Minibinder variants against quinol monooxygenase YgiN

Target, the bacterial quinol monooxygenase YgiN: MKTMNNTIHIVVELVAQEGKFDEMKDIFSELASATREEKGVISYSFIEDENRKNTLLSVEEWQDEESEKKHWDTPHLKSALKKANEVFASEPIVHKGKKII

Starting binder: MSIAEQVVRLLEEIEAKAKKVRGDARRTVEEVRRAFEEGGESSSTDAKVFVPVVRLKRKAKGESEEVARLFDRIFDVLYDNN

This is the structural model for those sequences.
């Protein structure tokens, strides 16, 4: 049981400043479109948190740790983070792990 | 100068010039230095650097324009291809 368990699962909570949520959604929408073309991405989505204002949750699955590491060197991620630091209300909260259930 | 040395030096400059967040800036220097020491300048280390820098930036609202420009330089070092 396992062997197919090299995948990396990431959830990131992203909270925008009041009045900047739409801008944050645009930044991460562009990021998601480019990211889905990366080798090694299995899924890469953003959902709106139904219970928290101005909040996006990324839900990501990567084939392996190497693929996720390479993501951080891409121009589309660098561009997105350079823009997004201007619209965050608080620092991103990152959860990273392996699927066990 | 390595990316790690540039980012740490800029954070130290923020520490030296900040009036309200010196303690937070010092803790951020220590956190970021440790991240680079433990992970090197790999892409995963960049993630562990971005979060505390954003945290410090949010706490530094109201600091001088000079301090604000130092944050811009940090993000340029981390996320430009120069």
């Amino acid at each position: 049981m396992k062997t197919m368990n090299n995948t990396i699962h990431i959830v990131v909570e992203l909270v925008a400043q009041e009045g900047k949520f739409d801008e944050m959604k645009d930044i991460f929408s562009e990021l998601a479109s480019a990211t889905r073309e990366e080798k090694g991405v299995i899924s890469y989505s953003f959902i709106e948190d139904e219970n928290r204002k101005n909040t996006l949750l990324s839900v990501e699955e990567w084939q392996d740790e190497e693929s996720e590491k390479k993501h951080w060197d891409t121009p589309h991620l660098k561009s997105a983070l350079k823009k997004a630091n201007e619209v965050f209300a608080s620092e991103p909260i990152v959860h990273k792990g392996k699927k066990i259930i | 100068m390595s990316i790690a040395e540039q980012v740490v030096r800029l954070l130290e400059e923020i520490e030296a010039k900040a009036k309200k967040v010196r303690g937070d800036a010092r803790r951020t220097v220590e956190e970021v230095r440790r991240a680079f020491e433990e992970g090197g300048e790999s892409s995963s280390t960049d993630a562990k650097v971005f979060v505390p820098v954003v945290r410090l930036k949010r706490k530094a609202k109201g600091e001088s324009e000079e301090v604000a420009r130092l944050f811009d330089r940090i993000f340029d070092v981390l996320y430009d291809n120069n």

All structures and binding outcomes here were computed rather than measured, and may be mistaken.

The first variant was Val51His + Arg55Tyr + Asp72Asn. On binder helix 3, Val51 had rested against target Glu91 and Pro92, and Arg55 against Glu91. Asp72, on helix 4, lay near the like-charged target Glu86. For this variant, predicted binding was far lower than for the start, with no reliable docked position. Any relief of charge repulsion was probably outweighed by disturbed packing.

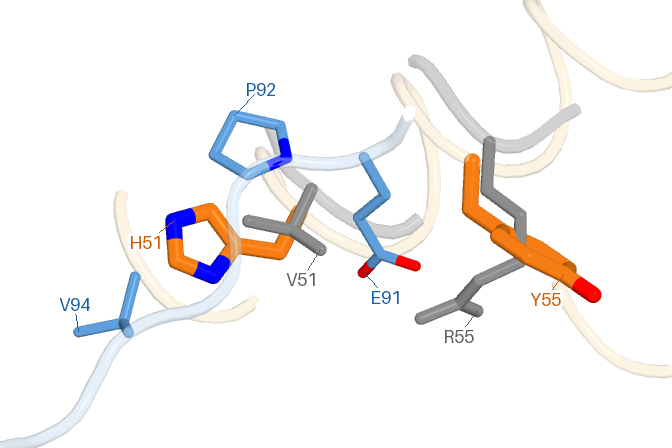
Val51His and Arg55Tyr near target Glu91, Pro92 and Val94, with old side chains gray, new ones orange and target residues blue. Only one of the repeated predictions is pictured each time, with dashes for its possible hydrogen bonds; the text counts only contacts that most of the models share.

Arg58His + Leu78Tyr + Asp80Gln was also made from the start. Arg58 on helix 3 had hydrogen-bonded to the backbone of target Phe88, loop residue Asp80 had formed a salt bridge with target Lys82, and Leu78 on helix 4 had no lasting contact. The bottom line was much poorer predicted binding. The complex was uncertain, perhaps because histidine lacks arginine's reach and glutamine lacks aspartate's charge.

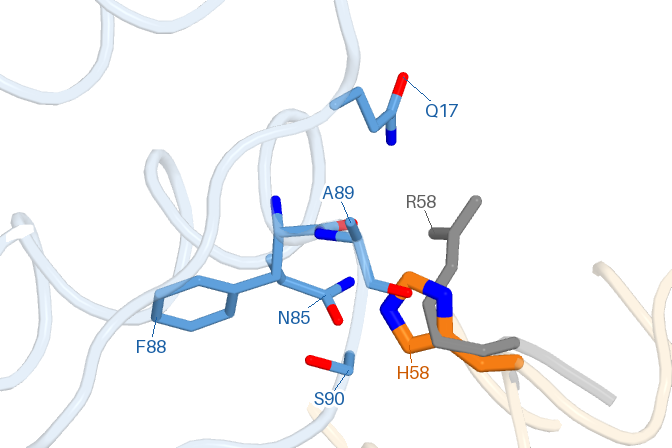
Arg58His near target Phe88, Ala89 and Ser90.

In Lys57Tyr + Phe75Asn + Asp80Tyr, the original Lys57 on helix 3 had hydrogen-bonded to target Asn85 and paired with Glu86. Binder Phe75 on helix 4 had leaned on that same asparagine, and Asp80 had paired with target Lys82. In a word, the prediction was worse, and by a wide margin. No dependable arrangement emerged, plausibly because charge pairing and aromatic packing along the target helix were removed together.

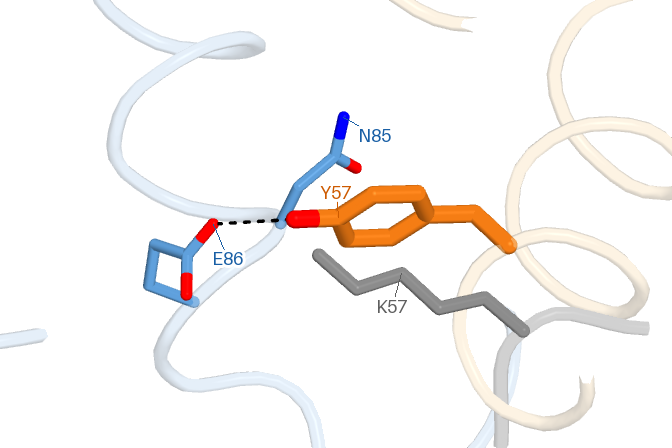
Lys57Tyr beside target Asn85 and Glu86.

Ala47Val + Arg55Asn + Arg58Tyr changed helix 3 residues that had touched target Trp72, Glu91 and the Phe88 backbone, respectively. In this variant, the modelled interaction was greatly weakened relative to the start. The binder could not be placed with confidence, and no single substitution could be blamed.

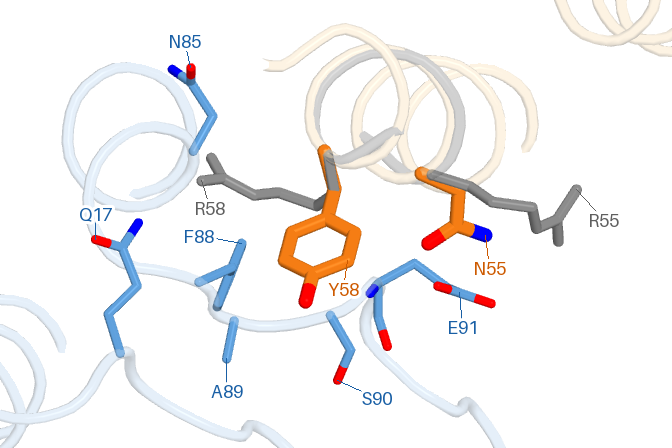
Arg58Tyr and Arg55Asn laid onto the earlier design's pose, near target Phe88, Ser90 and Glu91.

Ser43Phe + Val54Asn + Arg58Tyr also lay on helix 3. Ser43 had touched target Trp72, Val54 had sat against target Phe88 and Glu91, and Arg58 had supplied its backbone hydrogen bond. Computed binding was far weaker than the start's, without a settled complex. A polar asparagine in valine's packed position may have been costly, though it was not tested alone.

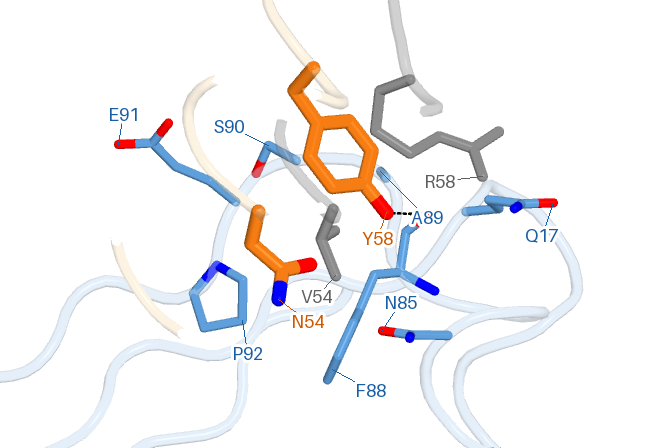
Arg58Tyr and Val54Asn near target Phe88, Glu91 and Pro92.

Phe50Ser + Phe75Asp + Asp76Glu involved both contacting helices. Phe50 on helix 3 had nestled among target Leu81, Asn85, Phe88 and Pro92. On helix 4, Phe75 had touched target Asn85 and Asp76 had paired with target Lys82. Given these substitutions, binding was expected to be sharply diminished. No convincing fit remained, probably because small polar side chains could not cover the surface that the rings had covered.

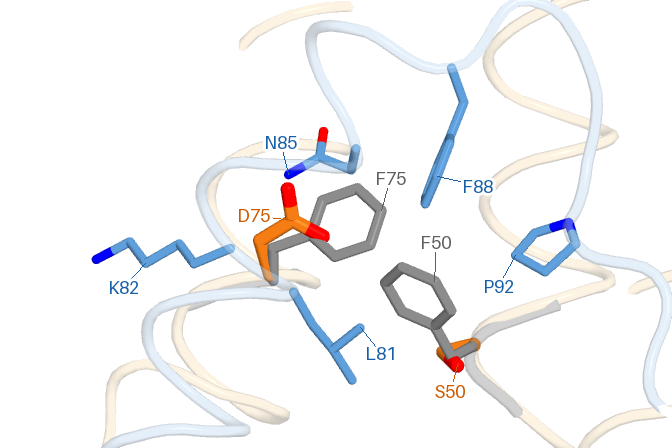
Phe50Ser and Phe75Asp laid onto the earlier design's pose, near target Leu81, Asn85 and Phe88.

Lys57Arg + Arg58Lys + Asp80Glu kept every charge. Lys57 had engaged target Asn85 and Glu86, Arg58 the target's Phe88 backbone, and Asp80 target Lys82. For this set, predicted binding was far lower than for the start, and the placement was unreliable. This suggested that side-chain length and shape mattered, beyond charge, at one or more of these positions.

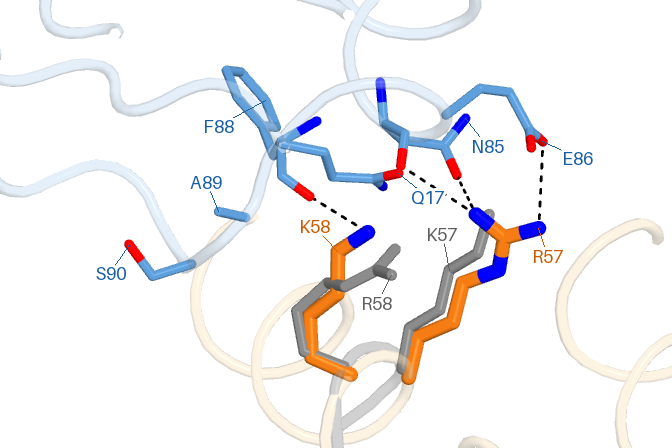
Arg58Lys and Lys57Arg near target Asn85, Glu86 and Phe88.

Arg55Leu + Asp72Leu + Asp76Ala put nonpolar residues where the binder had touched target Glu91, approached Glu86 and paired with Lys82. The predicted result came down to much poorer binding, so the start remained the best design so far. There was no trustworthy complex to inspect, but losing the Asp76 salt bridge may have contributed.

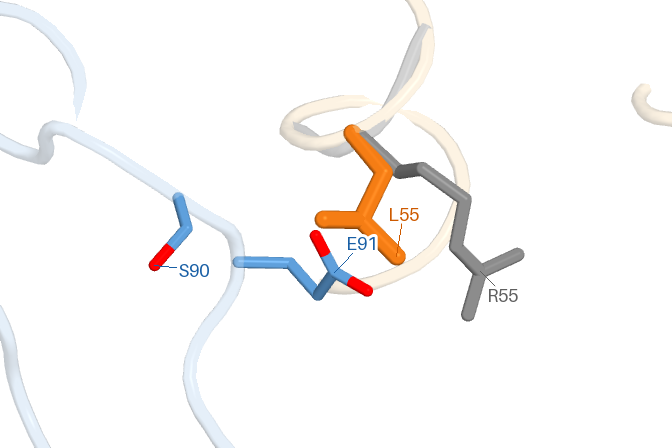
Arg55Leu laid onto the earlier design's pose, beside target Ser90 and Glu91.

Ser43Gln replaced only the helix 3 serine that had touched target Trp72. Summed up in a word, the prediction was better, and greatly so, making this the best design so far. Gln43 itself held no lasting contact. Instead, binder Asp46 met target Trp72, Val54 reached target Pro92, and Asn81 hydrogen-bonded to the backbone of target Pro75. The benefit seemed indirect, arising from a change in how the binder sat.

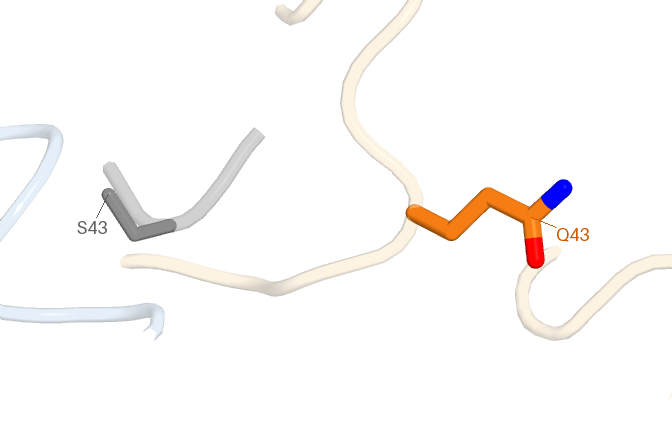
Ser43Gln with the old binder laid onto the new pose and no target residue close enough to draw.

Phe75Ile + Tyr79Arg + Asn81Trp was made on the Gln43 design. Phe75 had touched target Asn85, Tyr79 on helix 4 had lain across target Lys78 and Leu81, and loop residue Asn81 had bonded to and rested on target Pro75. Here the predicted interaction was severely weakened, with no clear docking. One possible cause was arginine's positive charge close to the target's lysines.

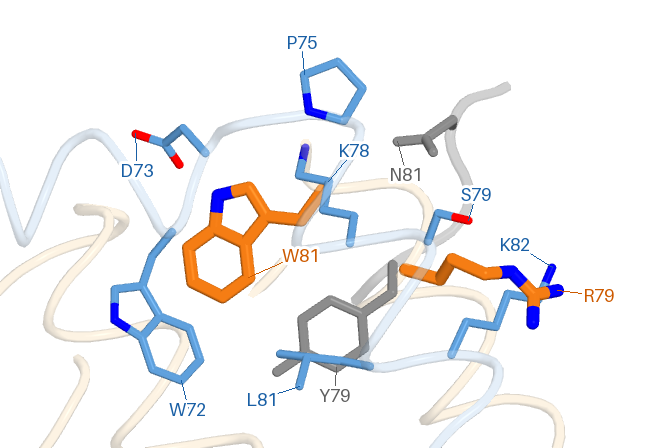
Tyr79Arg and Asn81Trp laid onto the earlier design's pose, near target Pro75, Lys78 and Leu81.

Ser44Glu changed a helix 3 residue that had only grazed target Asp73. The computation gave far weaker binding than for the Gln43 design. Glu44 found no steady partner. In this setting an unpaired acid near Asp73 may have been unfavorable, but the contacts did not explain the size of the loss.

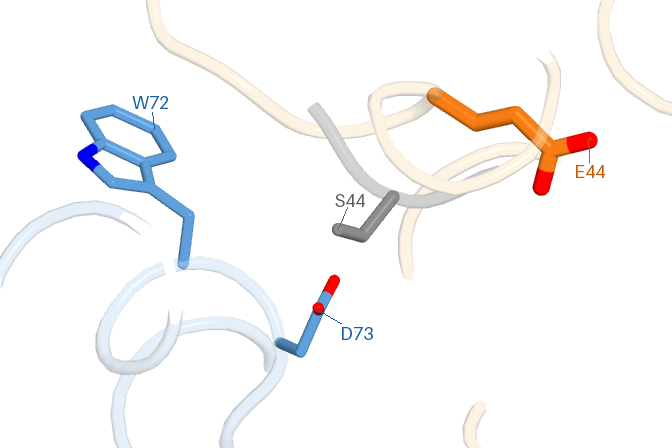
Ser44Glu near target Trp72 and Asp73.

In Ser42His + Thr45Asn + Phe50Val, loop residue Ser42 had made no stable contact and Thr45 on helix 3 had brushed target Trp72. Binder Phe50 had touched target Trp72, Leu81, Asn85, Phe88 and Pro92. With these changes, expected binding was greatly diminished and the binder's position was uncertain. Valine was probably too small to fill the ring's place, although the other substitutions could have contributed.

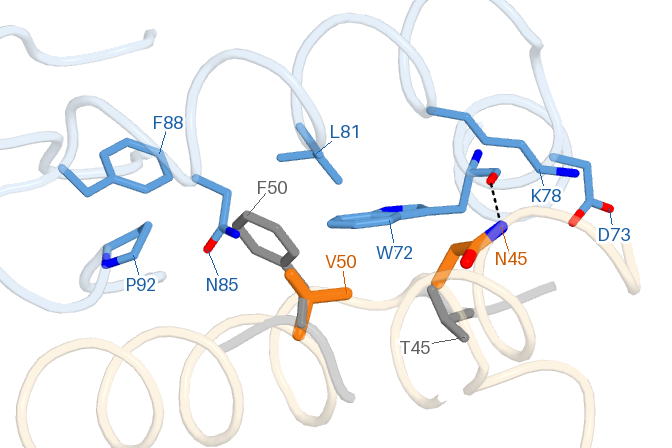
Phe50Val and Thr45Asn near target Trp72, Leu81 and Phe88.

Ser44Arg put a positive charge on the position that had skimmed target Asp73. For this substitution, predicted binding was lower than for the Gln43 design. Arg44 made no persistent contact, while Val54 lost target Pro92 and Arg58 lost its bond to target Phe88. The long side chain may have shifted the binder without gaining a partner in return.

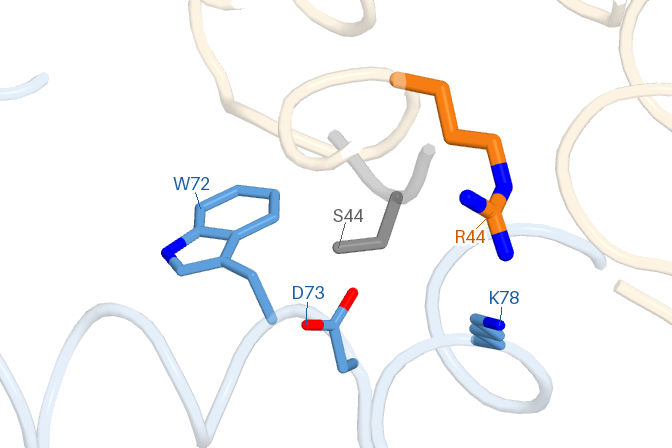
Ser44Arg near target Trp72, Asp73 and Lys78.

Val51Ile enlarged the helix 3 residue lying against target Glu91 and Pro92. The upshot was poorer predicted binding. Ile51 kept only Glu91, Val54 also lost target Pro92, and Asn81 lost its bond to target Pro75. The extra bulk may have held the helix away from a closely fitting target loop.

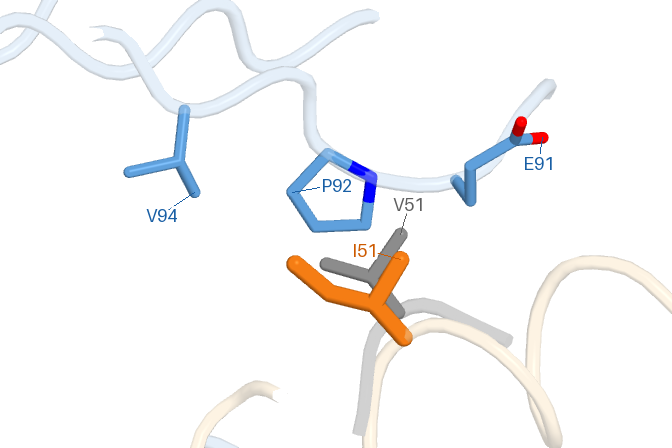
Val51Ile beside target Glu91, Pro92 and Val94.

Gln43Gly + Ala47Phe + Arg58Ile spanned helix 3. Gln43 had no regular partner, Ala47 had touched target Trp72, and Arg58 had bonded to target Phe88 while lying on Ala89 and Ser90. The word for this prediction was better, and the variant became the best design so far. Phe47 reached target Ile10, Val12, Trp72 and Val94, Ile58 touched target Ser90, and Gly43 had no steady contact. Covering that hydrophobic patch plausibly outweighed the lost hydrogen bond, though no variant isolated Phe47.

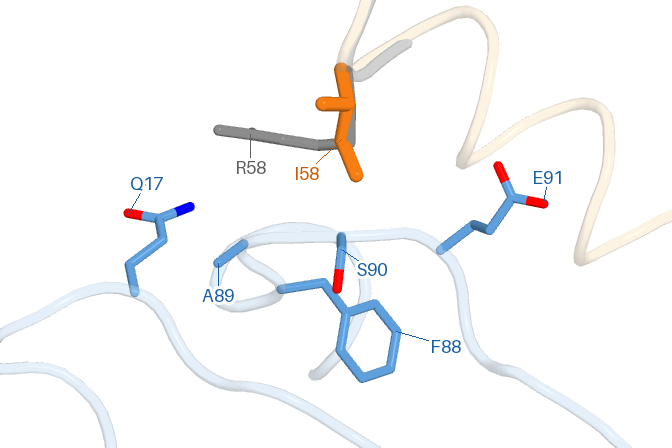
Arg58Ile near target Phe88, Ala89 and Ser90.

Ile58Val, made on that design, shortened the side chain resting on target Ser90. Computed binding was essentially unaltered, and Ile58 was kept. Val58 touched target Ala89 and Ser90, suggesting that either branched side chain could sit against this loop.

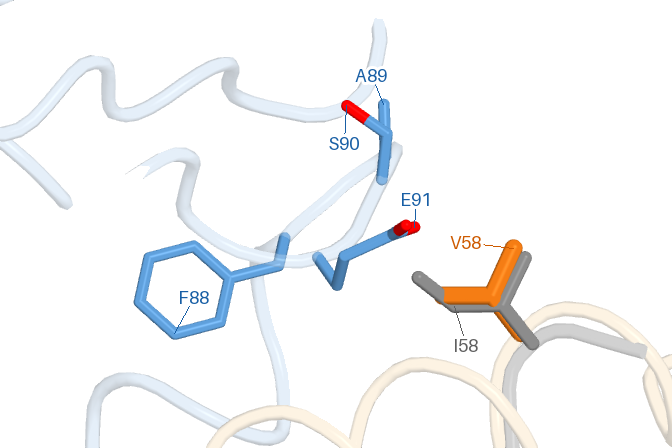
Ile58Val beside target Ala89 and Ser90.

Thr45Ser + Ile58Trp + Asp72Pro replaced residues that had, respectively, hydrogen-bonded to the backbone of target Trp72, touched Ser90 and sat near Glu86. Given this set, much diminished binding was expected. Trp58 lay against target Gln17 and Phe88 and bonded to the Phe88 backbone, but Ser45 and Pro72 had no lasting contacts, and Val54 lost target Phe88. Proline may have distorted helix 4, or the large indole may have displaced helix 3.

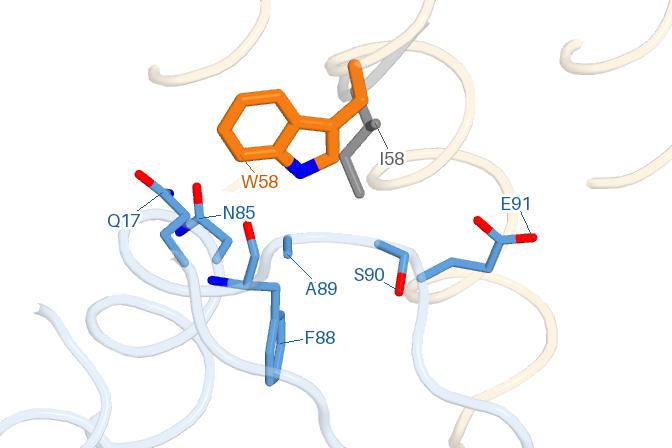
Ile58Trp near target Gln17, Phe88 and Ser90.

In Val32Ala + Ser44Glu + Asp46Leu, neither Val32 on helix 2 nor Ser44 had been in steady contact with the target, while Asp46 on helix 3 had touched target Trp72. In this variant, the predicted interaction was strengthened, and all three substitutions were carried forward. Glu44 lay on target Trp72 and formed a salt bridge with Lys96, despite the nearby Glu68. Binder Ala32 and Leu46 made no stable contacts.

Elsewhere, Phe47 traded target Val12 for Leu81, Ile58 gained target Ala89 and Tyr79 gained target Lys82. Binder Val54 lost target Pro92, and Asn81 lost its bond to target Pro75. Since Ser44Glu alone had fared badly in the Gln43 design, its value probably depended on surrounding substitutions that let it reach the lysine.

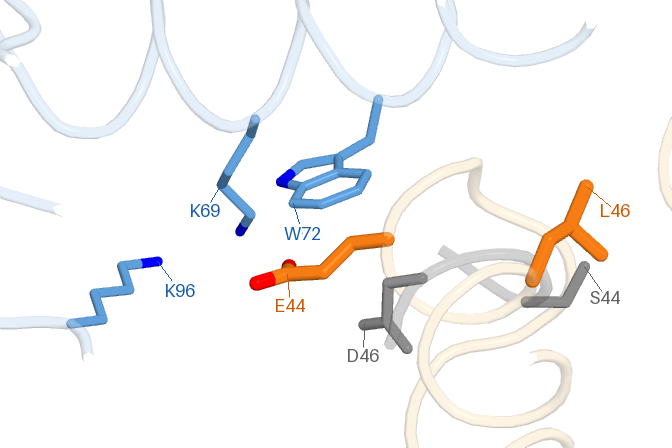
Ser44Glu and Asp46Leu near target Lys69, Trp72 and Lys96, with the old binder laid onto the new pose.

Phe50Tyr added a hydroxyl to the ring that sat against target Leu81, Asn85 and Phe88. For this substitution, predicted binding held about steady, and Phe50 stayed. Tyr50 preserved the packing and hydrogen-bonded to the backbones of target Leu81 and Asn85. Those bonds may only have repaid the cost of taking the hydroxyl out of water.

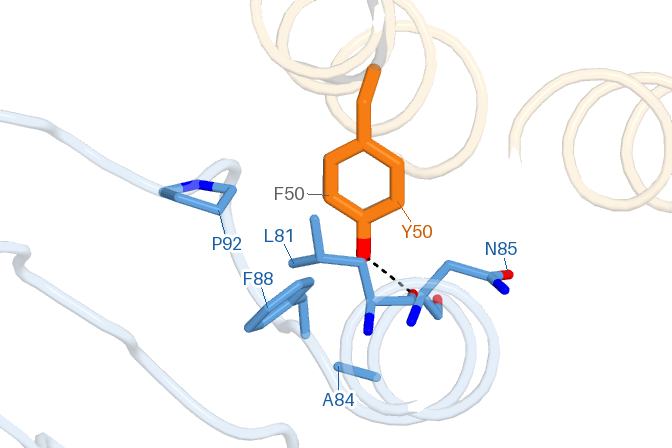
Phe50Tyr among target Leu81, Asn85 and Phe88.

The best design overall carried Val32Ala + Ser43Gly + Ser44Glu + Asp46Leu + Ala47Phe + Arg58Ile. It ranked far above the start and had a confidently predicted interface, which included a hydrogen bond from the backbone of binder Gly43 to target Asp73.

Final binder: MSIAEQVVRLLEEIEAKAKKVRGDARRTVEEARRAFEEGGESGETLFKVFVPVVRLKIKAKGESEEVARLFDRIFDVLYDNN

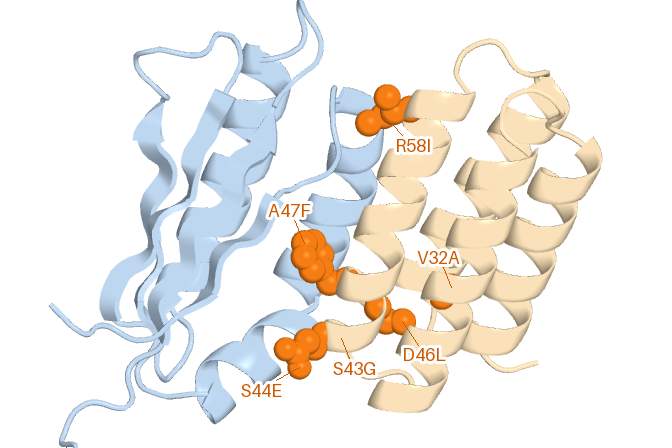
The whole final complex, with the target pale blue, the binder pale orange and side chains that differ from the start as orange spheres.

Against this target, the predictions favored a binder whose helix 3 presented aromatic rings: phenylalanine at 47 for target Trp72, Leu81 and Val94, and phenylalanine or tyrosine at 50 for target Leu81, Asn85 and Phe88. Along the target loop from Phe88 to Pro92, they favored compact valines at binder positions 51 and 54, with Arg55 alongside and isoleucine or valine at 58. Binder Phe75 and Tyr79 covered the target helix from Lys78 to Asn85.

Around this core, the favored design matched charges, pairing Lys57 with target Glu86, Asp76 and Asp80 with target Lys82, and Glu44 with target Lys96. Glutamine was preferred to serine at binder position 43, and the best design had glycine there. The predictions argued against extra bulk at 51 and a long charged residue at 44 with no partner in reach. Less certainly, since the evidence came from combined substitutions, they also argued against removing the interface aromatics, altering the salt-bridging side chains, making position 54 polar and placing proline in helix 4.